Scientist: What surface does this nanobody cover on its target, the copper resistance protein NlpE from Sphingomonas?

The target sequence is: MIRPGLMLAALLMAPAPAMAEPQGLPGHYYLSGMTEVGSELLLRGDGRYRWMLAYGALDLAVEGSWTRSGDMLTLVADPGTLAEDGMESIFARMVLRIEHDGALVPTENLRGAYRKAP

The starting nanobody is: QVQLQESGGGLVQPGGSLRLSCIASGRLSSVLLLGWFRQVPGKERTFVSGILNKDDDTYYVNSVKGRFTISRDRAKNTVYLQMNSLKPEDTAVYYCAALDLQQDALYWGQGTQVTVSS

Structure prediction before any mutation:
């Protein structure tokens, strides 16, 4: 029995993306291995990211573009999107090592690992 | 542990100057940033200025750029905030802070009052 949706499925095929997407990285990550610091990293399939860090009176949020080279993930903030309090600029560029299990480990400044939410 | 002791607050007229000092002691080797936050009663502490421990790069909130200068004397483990062209809006309790994201720690001094008033 042929379903009526066969033509619909063909019509819903999206065109190929205009840009290559890094495989396996997009997702929502939470910082683990720290008790008092809360941090989240959202990697989007379109190459955009959002990063946030909360620690007492410190609330930071940064967004921009991410790229991958081998096992290294680089986050670069958009200059016009940094918050006016100036401290976000310390995190305007972040480099993380991509571990075999998918964890993202900051190469400096932060201890711990970003792991995807279930 | 890191201990922080501020001094140098006081009462000044608009347009006046003050210099804050913060003596840091204890384990400083993994501290990312030494700096200053300020708090107006009923509001949260906000970032003012910071100096990176590794290379002395400096950061300022936009409202103080050109008026405040952060510096340090590594031999004395002391951080300074030179505050020029003070405005009534600068009235707050100023806190020295040490941020150590490797040790999951944010340390505070006791605070020093700065009052800018006729």
């Amino acid at each position: 029995m042929i379903r009526p949706g066969l033509m619909l499925a063909a019509l819903l095929m999206a065109p190929a993306p205009a840009m290559a997407e890094p495989q396996g990285l997009p997702g929502h990550y939470y910082l683990s291995g720290m008790t008092e610091v809360g941090s989240e990293l959202l990697l989007r399939g379109d190459g955009r990211y959002r990063w946030m860090l909360a620690y007492g009176a410190l609330d930071l949020a940064v967004e921009g573009s991410w790229t991958r080279s081998g096992d290294m993930l680089t986050l670069v903030a958009d200059p016009g999107t940094l918050a006016e309090d100036g401290m976000e600029s310390i995190f305007a560029r972040m480099v993380l090592r991509i571990e075999h299990d998918g964890a993202l480990v900051p190469t400096e400044n932060l201890r711990g690992a970003y792991r995807k939410a279930p | 542990q890191v201990q922080l002791q501020e001094s140098g607050g006081g009462l000044v007229q608009p347009g006046g100057s003050l210099r804050l000092s913060c003596i840091a002691s204890g384990r400083l080797s993994s501290v990312l940033l030494l700096g200053w936050f300020r708090q107006v009663p009923g509001k949260e502490r906000t970032f003012v200025s910071g100096i990176l421990n590794k290379d002395d790069d400096t950061y300022y909130v936009n409202s103080v750029k050109g008026r405040f200068t952060i510096s340090r004397d590594r031999a004395k483990n002391t951080v300074y905030l030179q505050m020029n062209s003070l405005k009534p809006e600068d009235t707050a309790v100023y806190y020295c802070a040490a941020l150590d994201l490797q040790q999951d720690a944010l340390y505070w001094g006791q605070g020093t009052q700065v009052t800018v008033s006729s």

Colleague: It covers a largely hydrophobic patch, formed by the target's strand residues Tyr55 and Leu58 and helical residues Met87, Ile90 and Phe91, along with loops around Thr35 and Asn109. Numbering is sequential along each chain, not by an antibody scheme. All structures and binding outcomes here are computed predictions rather than measurements.

Scientist: Does Asp104Asn, in the binder's CDR3, count as affinity-enhancing, affinity-reducing or neutral?

Colleague: Affinity-reducing, by prediction. Asp104 hydrogen-bonds to the backbone of target Thr35, Glu36 and Val37. Asparagine stays against target Met34 but loses those bonds, and binder Gln102 loses its backbone bond to target Arg111. A carboxylate may suit this loop because both oxygens can accept bonds from backbone amides.

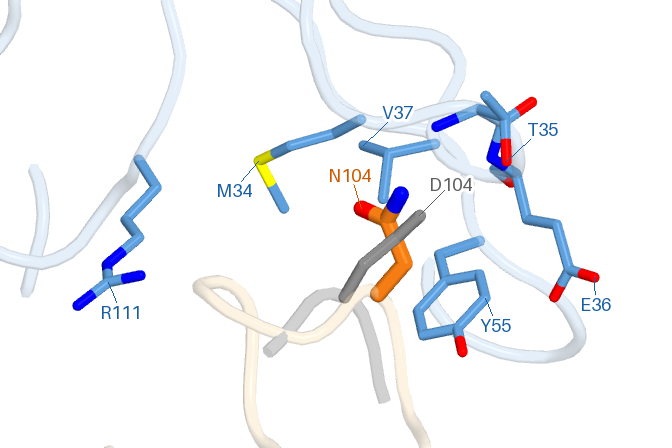
Asp104Asn beside target Met34 to Val37, with the old side chain gray, the new one orange and target residues blue. Only one of the repeated predictions is pictured each time, with dashes for its possible hydrogen bonds; the text counts only contacts that most of the models share.

Scientist: If Asp104Asn and Leu106Tyr, both in CDR3, are the only differences from the start, does binding stay the same?

Colleague: No, it is predicted to decrease. Tyr106 keeps leucine's contact with target Tyr55, adds a bond to its backbone and reaches Gly56. Asn104 bonds to target Thr35 and Tyr55, but not Glu36 or Val37. The added contacts apparently fail to compensate, and the starting design stays.

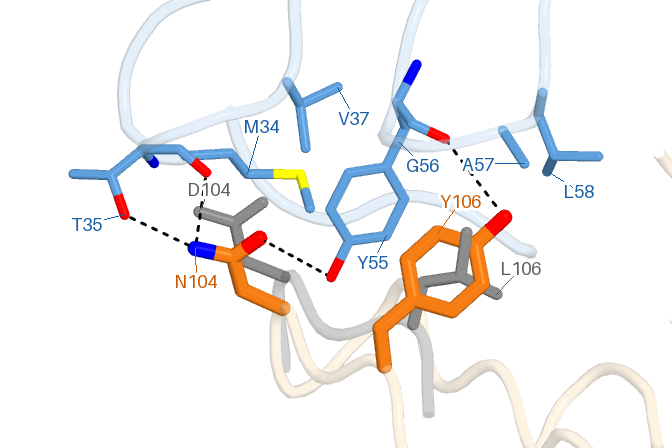
Asp104Asn and Leu106Tyr near target Thr35, Tyr55 and Gly56.

Scientist: Is Leu52Ala, in CDR2, predicted to strengthen or weaken binding?

Colleague: Neither; predicted binding stays about the same. Alanine gives up leucine's contact with target Ile90, while binder Leu101 gains a backbone bond to target Arg111. The lost contact seems dispensable here, but the change is not kept.

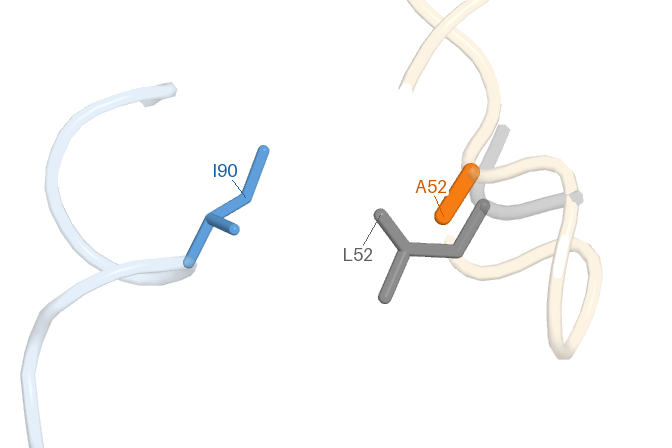
Leu52Ala beside target Ile90.

Scientist: After Asp104Asn with Leu106Gln, does binding go down?

Colleague: Yes, predicted binding goes down. The original residues engage the target's Thr35 loop and Tyr55. Neither replacement can be placed reliably, so there are no new contacts to explain this candidate.

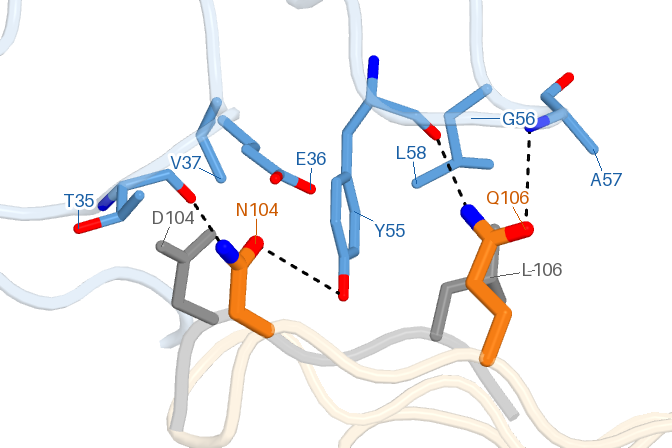
Asp104Asn and Leu106Gln with target Thr35 to Val37 and Tyr55 to Leu58.

Scientist: How would you categorise Asp104Ser?

Colleague: As affinity-reducing in the model. Serine retains hydrogen bonds to target Thr35 and Tyr55, but loses those to Glu36 and Val37 and no longer rests against Met34. It is probably too short to span the loop as aspartate does.

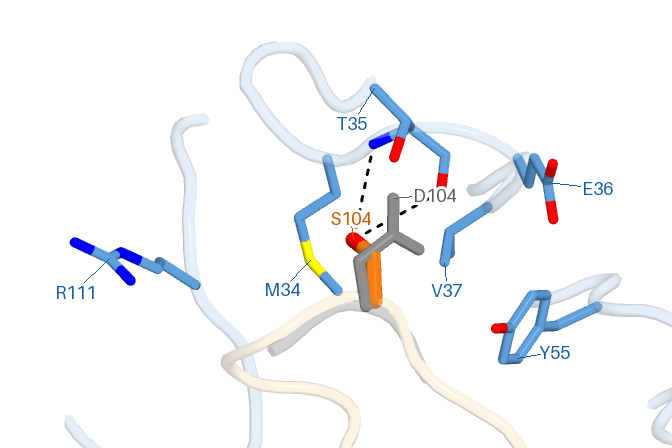
Asp104Ser near target Met34 to Val37 and Tyr55.

Scientist: With Gln102Met in CDR3 as the only difference from the start, would binding remain the same?

Colleague: No, it is expected to increase, making this the best design so far. Glutamine lies against target Asn109, whereas methionine extends along Leu110 and Arg111 too, keeping the backbone bond to Arg111. Binder Leu101 also gains a backbone bond there. A flexible, nonpolar side chain seems to fit this loop more closely.

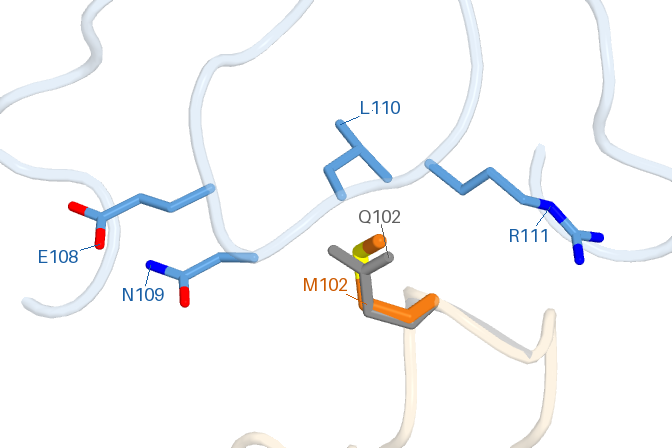
Gln102Met alongside target Glu108 to Arg111.

Scientist: With Met102 carried forward, does Leu99Ile in CDR3 strengthen or weaken binding?

Colleague: Neither; computed binding is about level. Leucine touches target Tyr55 and Leu58, and isoleucine only Leu58. Binder Leu101 picks up contact with Tyr55, perhaps offsetting the loss. The binder keeps Leu99.

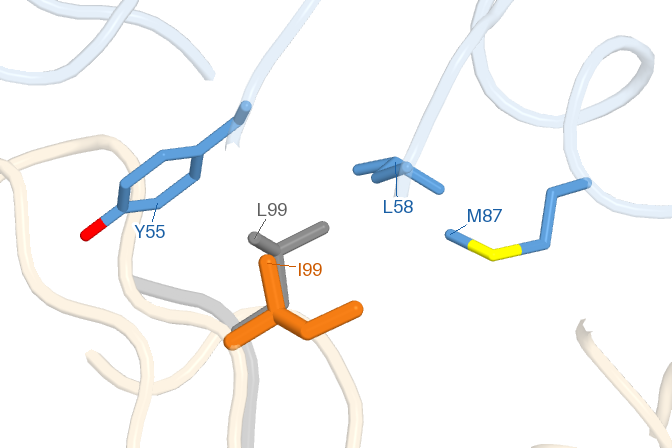
Leu99Ile among target Tyr55, Leu58 and Met87.

Scientist: Does binding drop after Ala105Gln, also in CDR3?

Colleague: No, it is predicted to stay about level. This position bonds to target Tyr55 through its backbone, which either residue can supply, and the longer side chain finds no partner. Alanine stays.

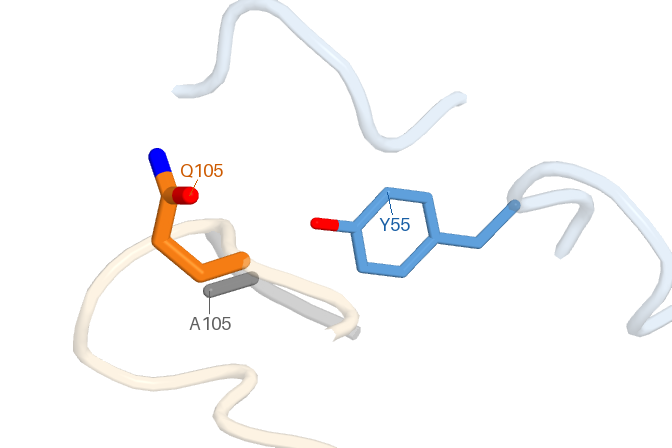
Ala105Gln beside target Tyr55.

Scientist: Which category does Asp104Asn fall into now that the binder has Met102?

Colleague: Predicted affinity-reducing again. Asparagine hydrogen-bonds to target Thr35 but lacks aspartate's bonds to the Glu36 and Val37 backbone. Holding just part of that loop appears to be a poor exchange in this candidate.

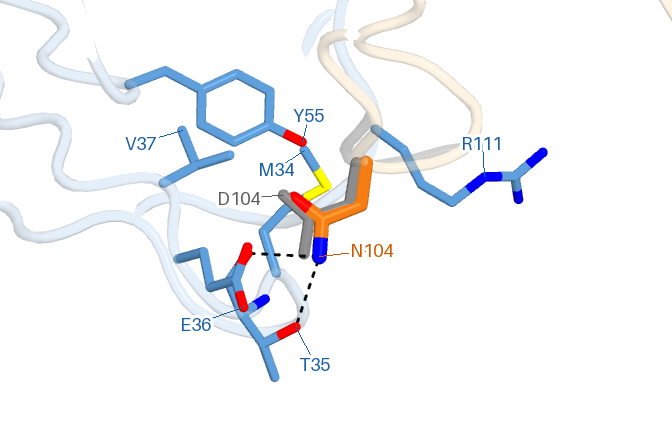
Asp104Asn near target Thr35, Glu36 and Val37.

Scientist: If Leu106Glu alone separates a candidate from the best design so far, is binding unchanged?

Colleague: No, modelled binding decreases. Glutamate preserves the packing and backbone bond with target Tyr55, but binder Asp104 loses its own bond to that tyrosine. A charge beside this hydrophobic surface may cost more than is gained from a new salt bridge between binder Lys65 and target Asp85.

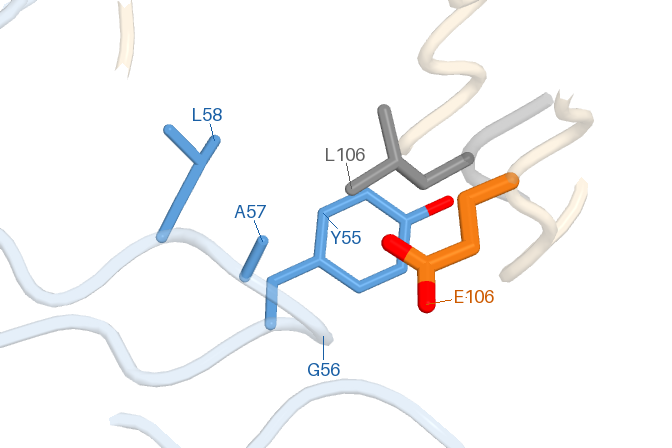
Leu106Glu beside target Tyr55 to Leu58.

Scientist: Is Leu33Tyr, in CDR1, expected to strengthen or weaken binding?

Colleague: It is expected to weaken it greatly. Leucine only grazes target Met87 and Ile90, while tyrosine settles against Met87 alone. The contacts do not explain so large a loss, though the ring may be too bulky for this spot.

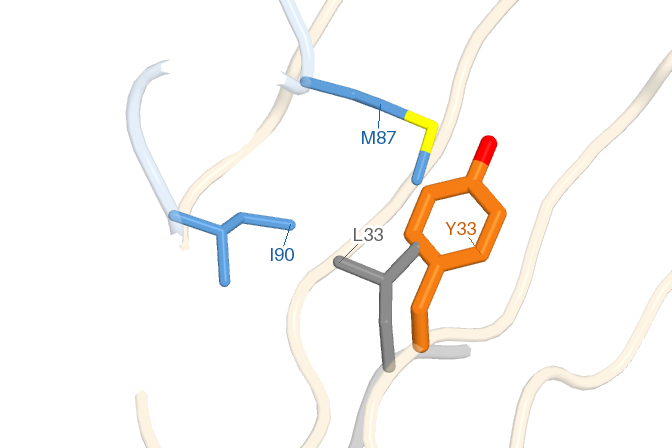
Leu33Tyr near target Met87 and Ile90.

Scientist: Does binding fall when Asp104Asn comes with Ala105Thr?

Colleague: Yes, it falls in the prediction. Threonine keeps alanine's backbone bond to target Tyr55 and adds no contact, while Asn104 again lets go of target Glu36 and Val37. This resembles Asp104Asn alone, with no sign of rescue by threonine.

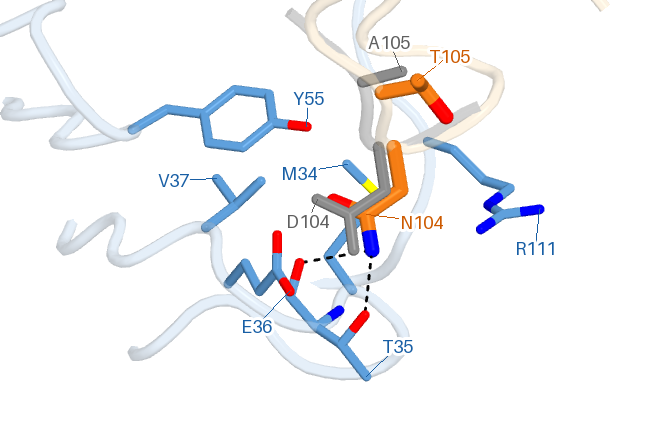
Asp104Asn and Ala105Thr near target Met34 to Val37 and Tyr55.

Scientist: How do you classify Leu32Val in CDR1 combined with Tyr59Thr in CDR2?

Colleague: As strongly affinity-reducing, by computation. Valine still touches target Ile90 and Asn109. Threonine trades tyrosine's packing against target Ser89 and Ile90 for a hydrogen bond to the Gly86 backbone. Thinner hydrophobic cover over Ile90 is a plausible cause, but the changes cannot be judged separately.

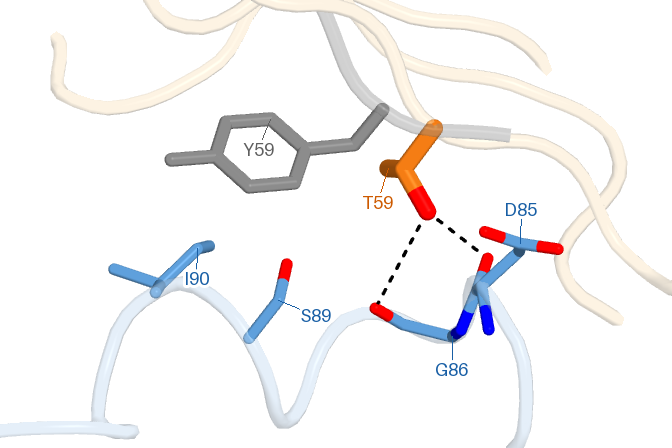
Tyr59Thr near target Gly86, Ser89 and Ile90.

Scientist: Would binding hold steady with Leu32Gln as the sole change?

Colleague: No, it is predicted to decrease sharply. Leucine lies against target Ile90 and Asn109, whereas glutamine merely brushes Asn109. Binder Tyr59 also loses contact with target Ile90, and binder Met102 with target Arg111. A polar amide seems a poor partner for Ile90 and may unsettle the surrounding packing.

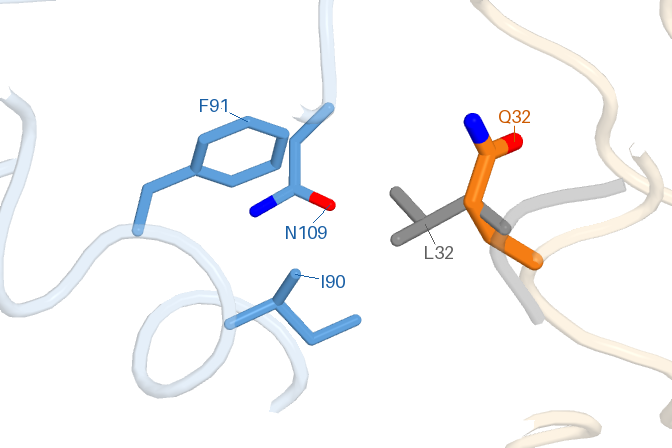
Leu32Gln with target Ile90, Phe91 and Asn109.

Scientist: Does Tyr59Leu together with Asp104Asn strengthen or weaken binding?

Colleague: It is predicted to strengthen it, and both changes join Met102 in the best design so far. Leu59 gives up target Ser89 but stays on Ile90. Asn104 bonds to target Thr35 and Tyr55, again without Glu36 or Val37. Binder Leu33 now rests against target Met87, and binder Leu101 against Tyr55. Since Asp104Asn alone is unfavorable in the same background, leucine probably supplies the gain, perhaps by fitting Ile90 better, although it is never tried alone.

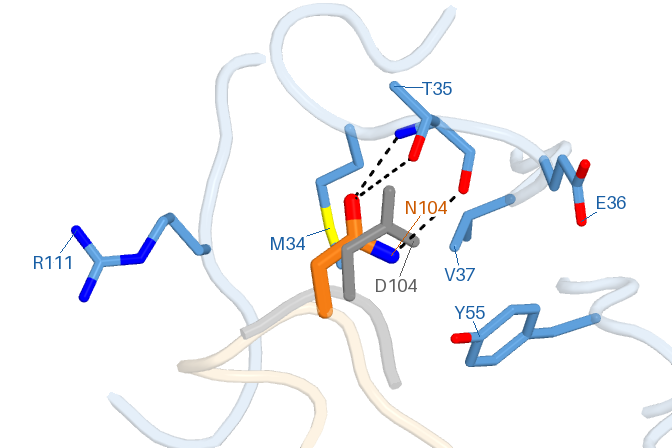
Asp104Asn beside target Met34, Thr35 and Tyr55.

Scientist: From that design, does binding go down after Leu101Tyr in CDR3?

Colleague: Yes, predicted binding goes down a long way. Leucine nestles among target Tyr55, Phe91 and Leu110, with a backbone-to-backbone bond to Arg111. The tyrosine's placement is uncertain, so crowding of this hydrophobic pocket is only a possible explanation.

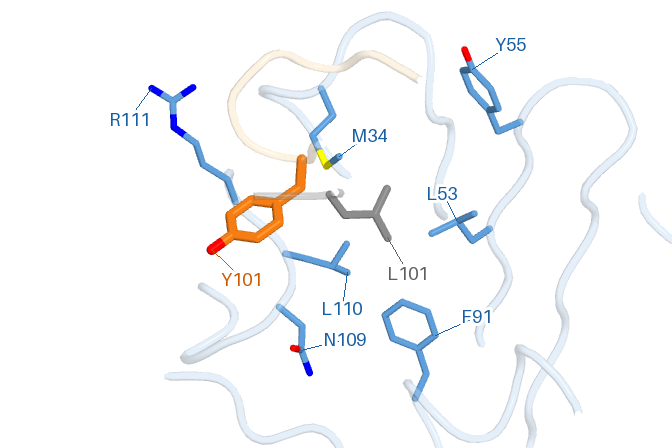
Leu101Tyr with target Tyr55, Phe91, Leu110 and Arg111.

Scientist: What category fits Leu99Ile in a binder carrying Leu59, Met102 and Asn104?

Colleague: Affinity-enhancing in the prediction, and it is kept. Isoleucine retains target Leu58 and exchanges Tyr55 for Met87. Binder Asn104 gains a hydrogen bond to Tyr55, while binder Leu106 reaches Leu58 but loses its backbone bond to Tyr55. The earlier, neutral Leu99Ile candidate lacks the isoleucine's contact with Met87, which suggests that the value of this branched shape depends on its surroundings.

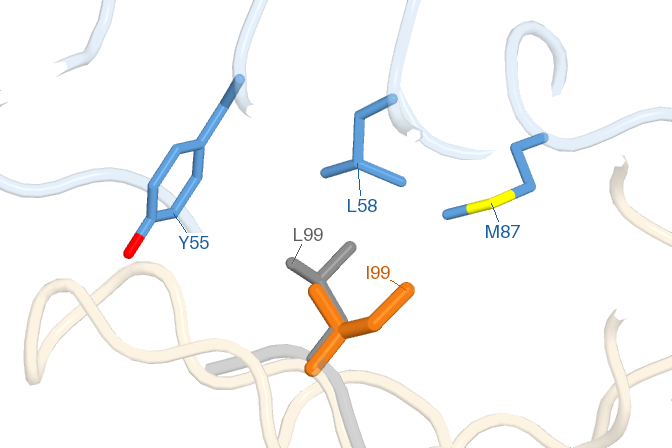
Leu99Ile with target Tyr55, Leu58 and Met87.

Scientist: If Leu52Phe is the only difference from the best design so far, does binding remain the same?

Colleague: No, computed binding decreases greatly, so leucine stays. Both side chains touch target Ile90. Binder Phe47 loses target Gly86 and binder Leu101 gains target Leu58, shifts that hardly explain the drop. Given that alanine is tolerated in the starting design, excess bulk may be the problem.

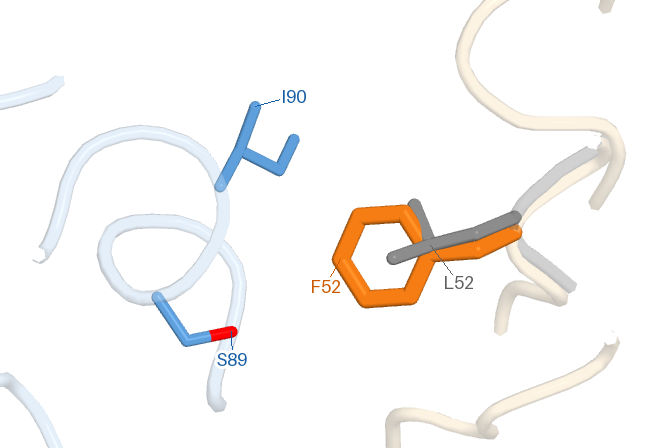
Leu52Phe beside target Ser89 and Ile90.

Scientist: Which design is best overall?

Colleague: The one carrying Tyr59Leu, Leu99Ile, Gln102Met and Asp104Asn. It is predicted to bind far better than the start, with a confidently modelled interface.

Its sequence is: QVQLQESGGGLVQPGGSLRLSCIASGRLSSVLLLGWFRQVPGKERTFVSGILNKDDDTLYVNSVKGRFTISRDRAKNTVYLQMNSLKPEDTAVYYCAAIDLMQNALYWGQGTQVTVSS

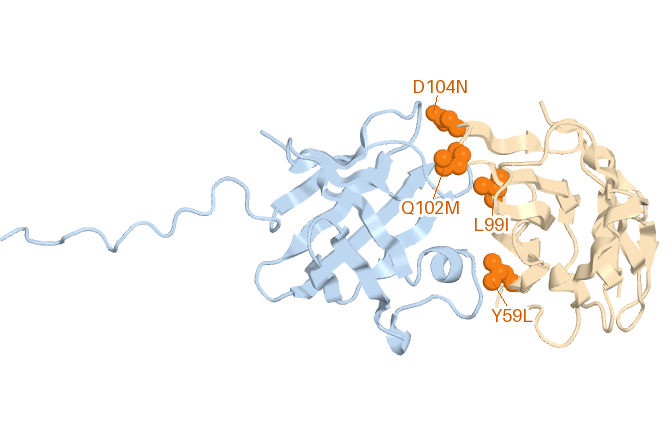
The whole final complex, with the target pale blue, the binder pale orange and side chains that differ from the start as orange spheres.

Scientist: What does this target want from a binder?

Colleague: The predictions favor medium-sized, nonpolar side chains over its hydrophobic patch. Binder Leu32 and Leu59 cover target Ile90, and binder Ile99, in the right surroundings, bridges target Leu58 and Met87. Binder Leu101 sits against target Tyr55 and Leu110, while binder Met102 runs along target Asn109 to Arg111. CDR3 backbone bonds to target Tyr55 and Arg111 accompany that packing.

At binder position 104, they favor a hydrogen-bonding partner for the target's Thr35 loop. Aspartate wins every direct comparison, even though the best design carries asparagine. Binder position 105 works through its backbone and tolerates glutamine.

The predictions disfavor aromatic replacements at binder positions 33, 52 and 101, glutamine at 32, glutamate at 106, and shrinking 32 and 59 together to valine and threonine.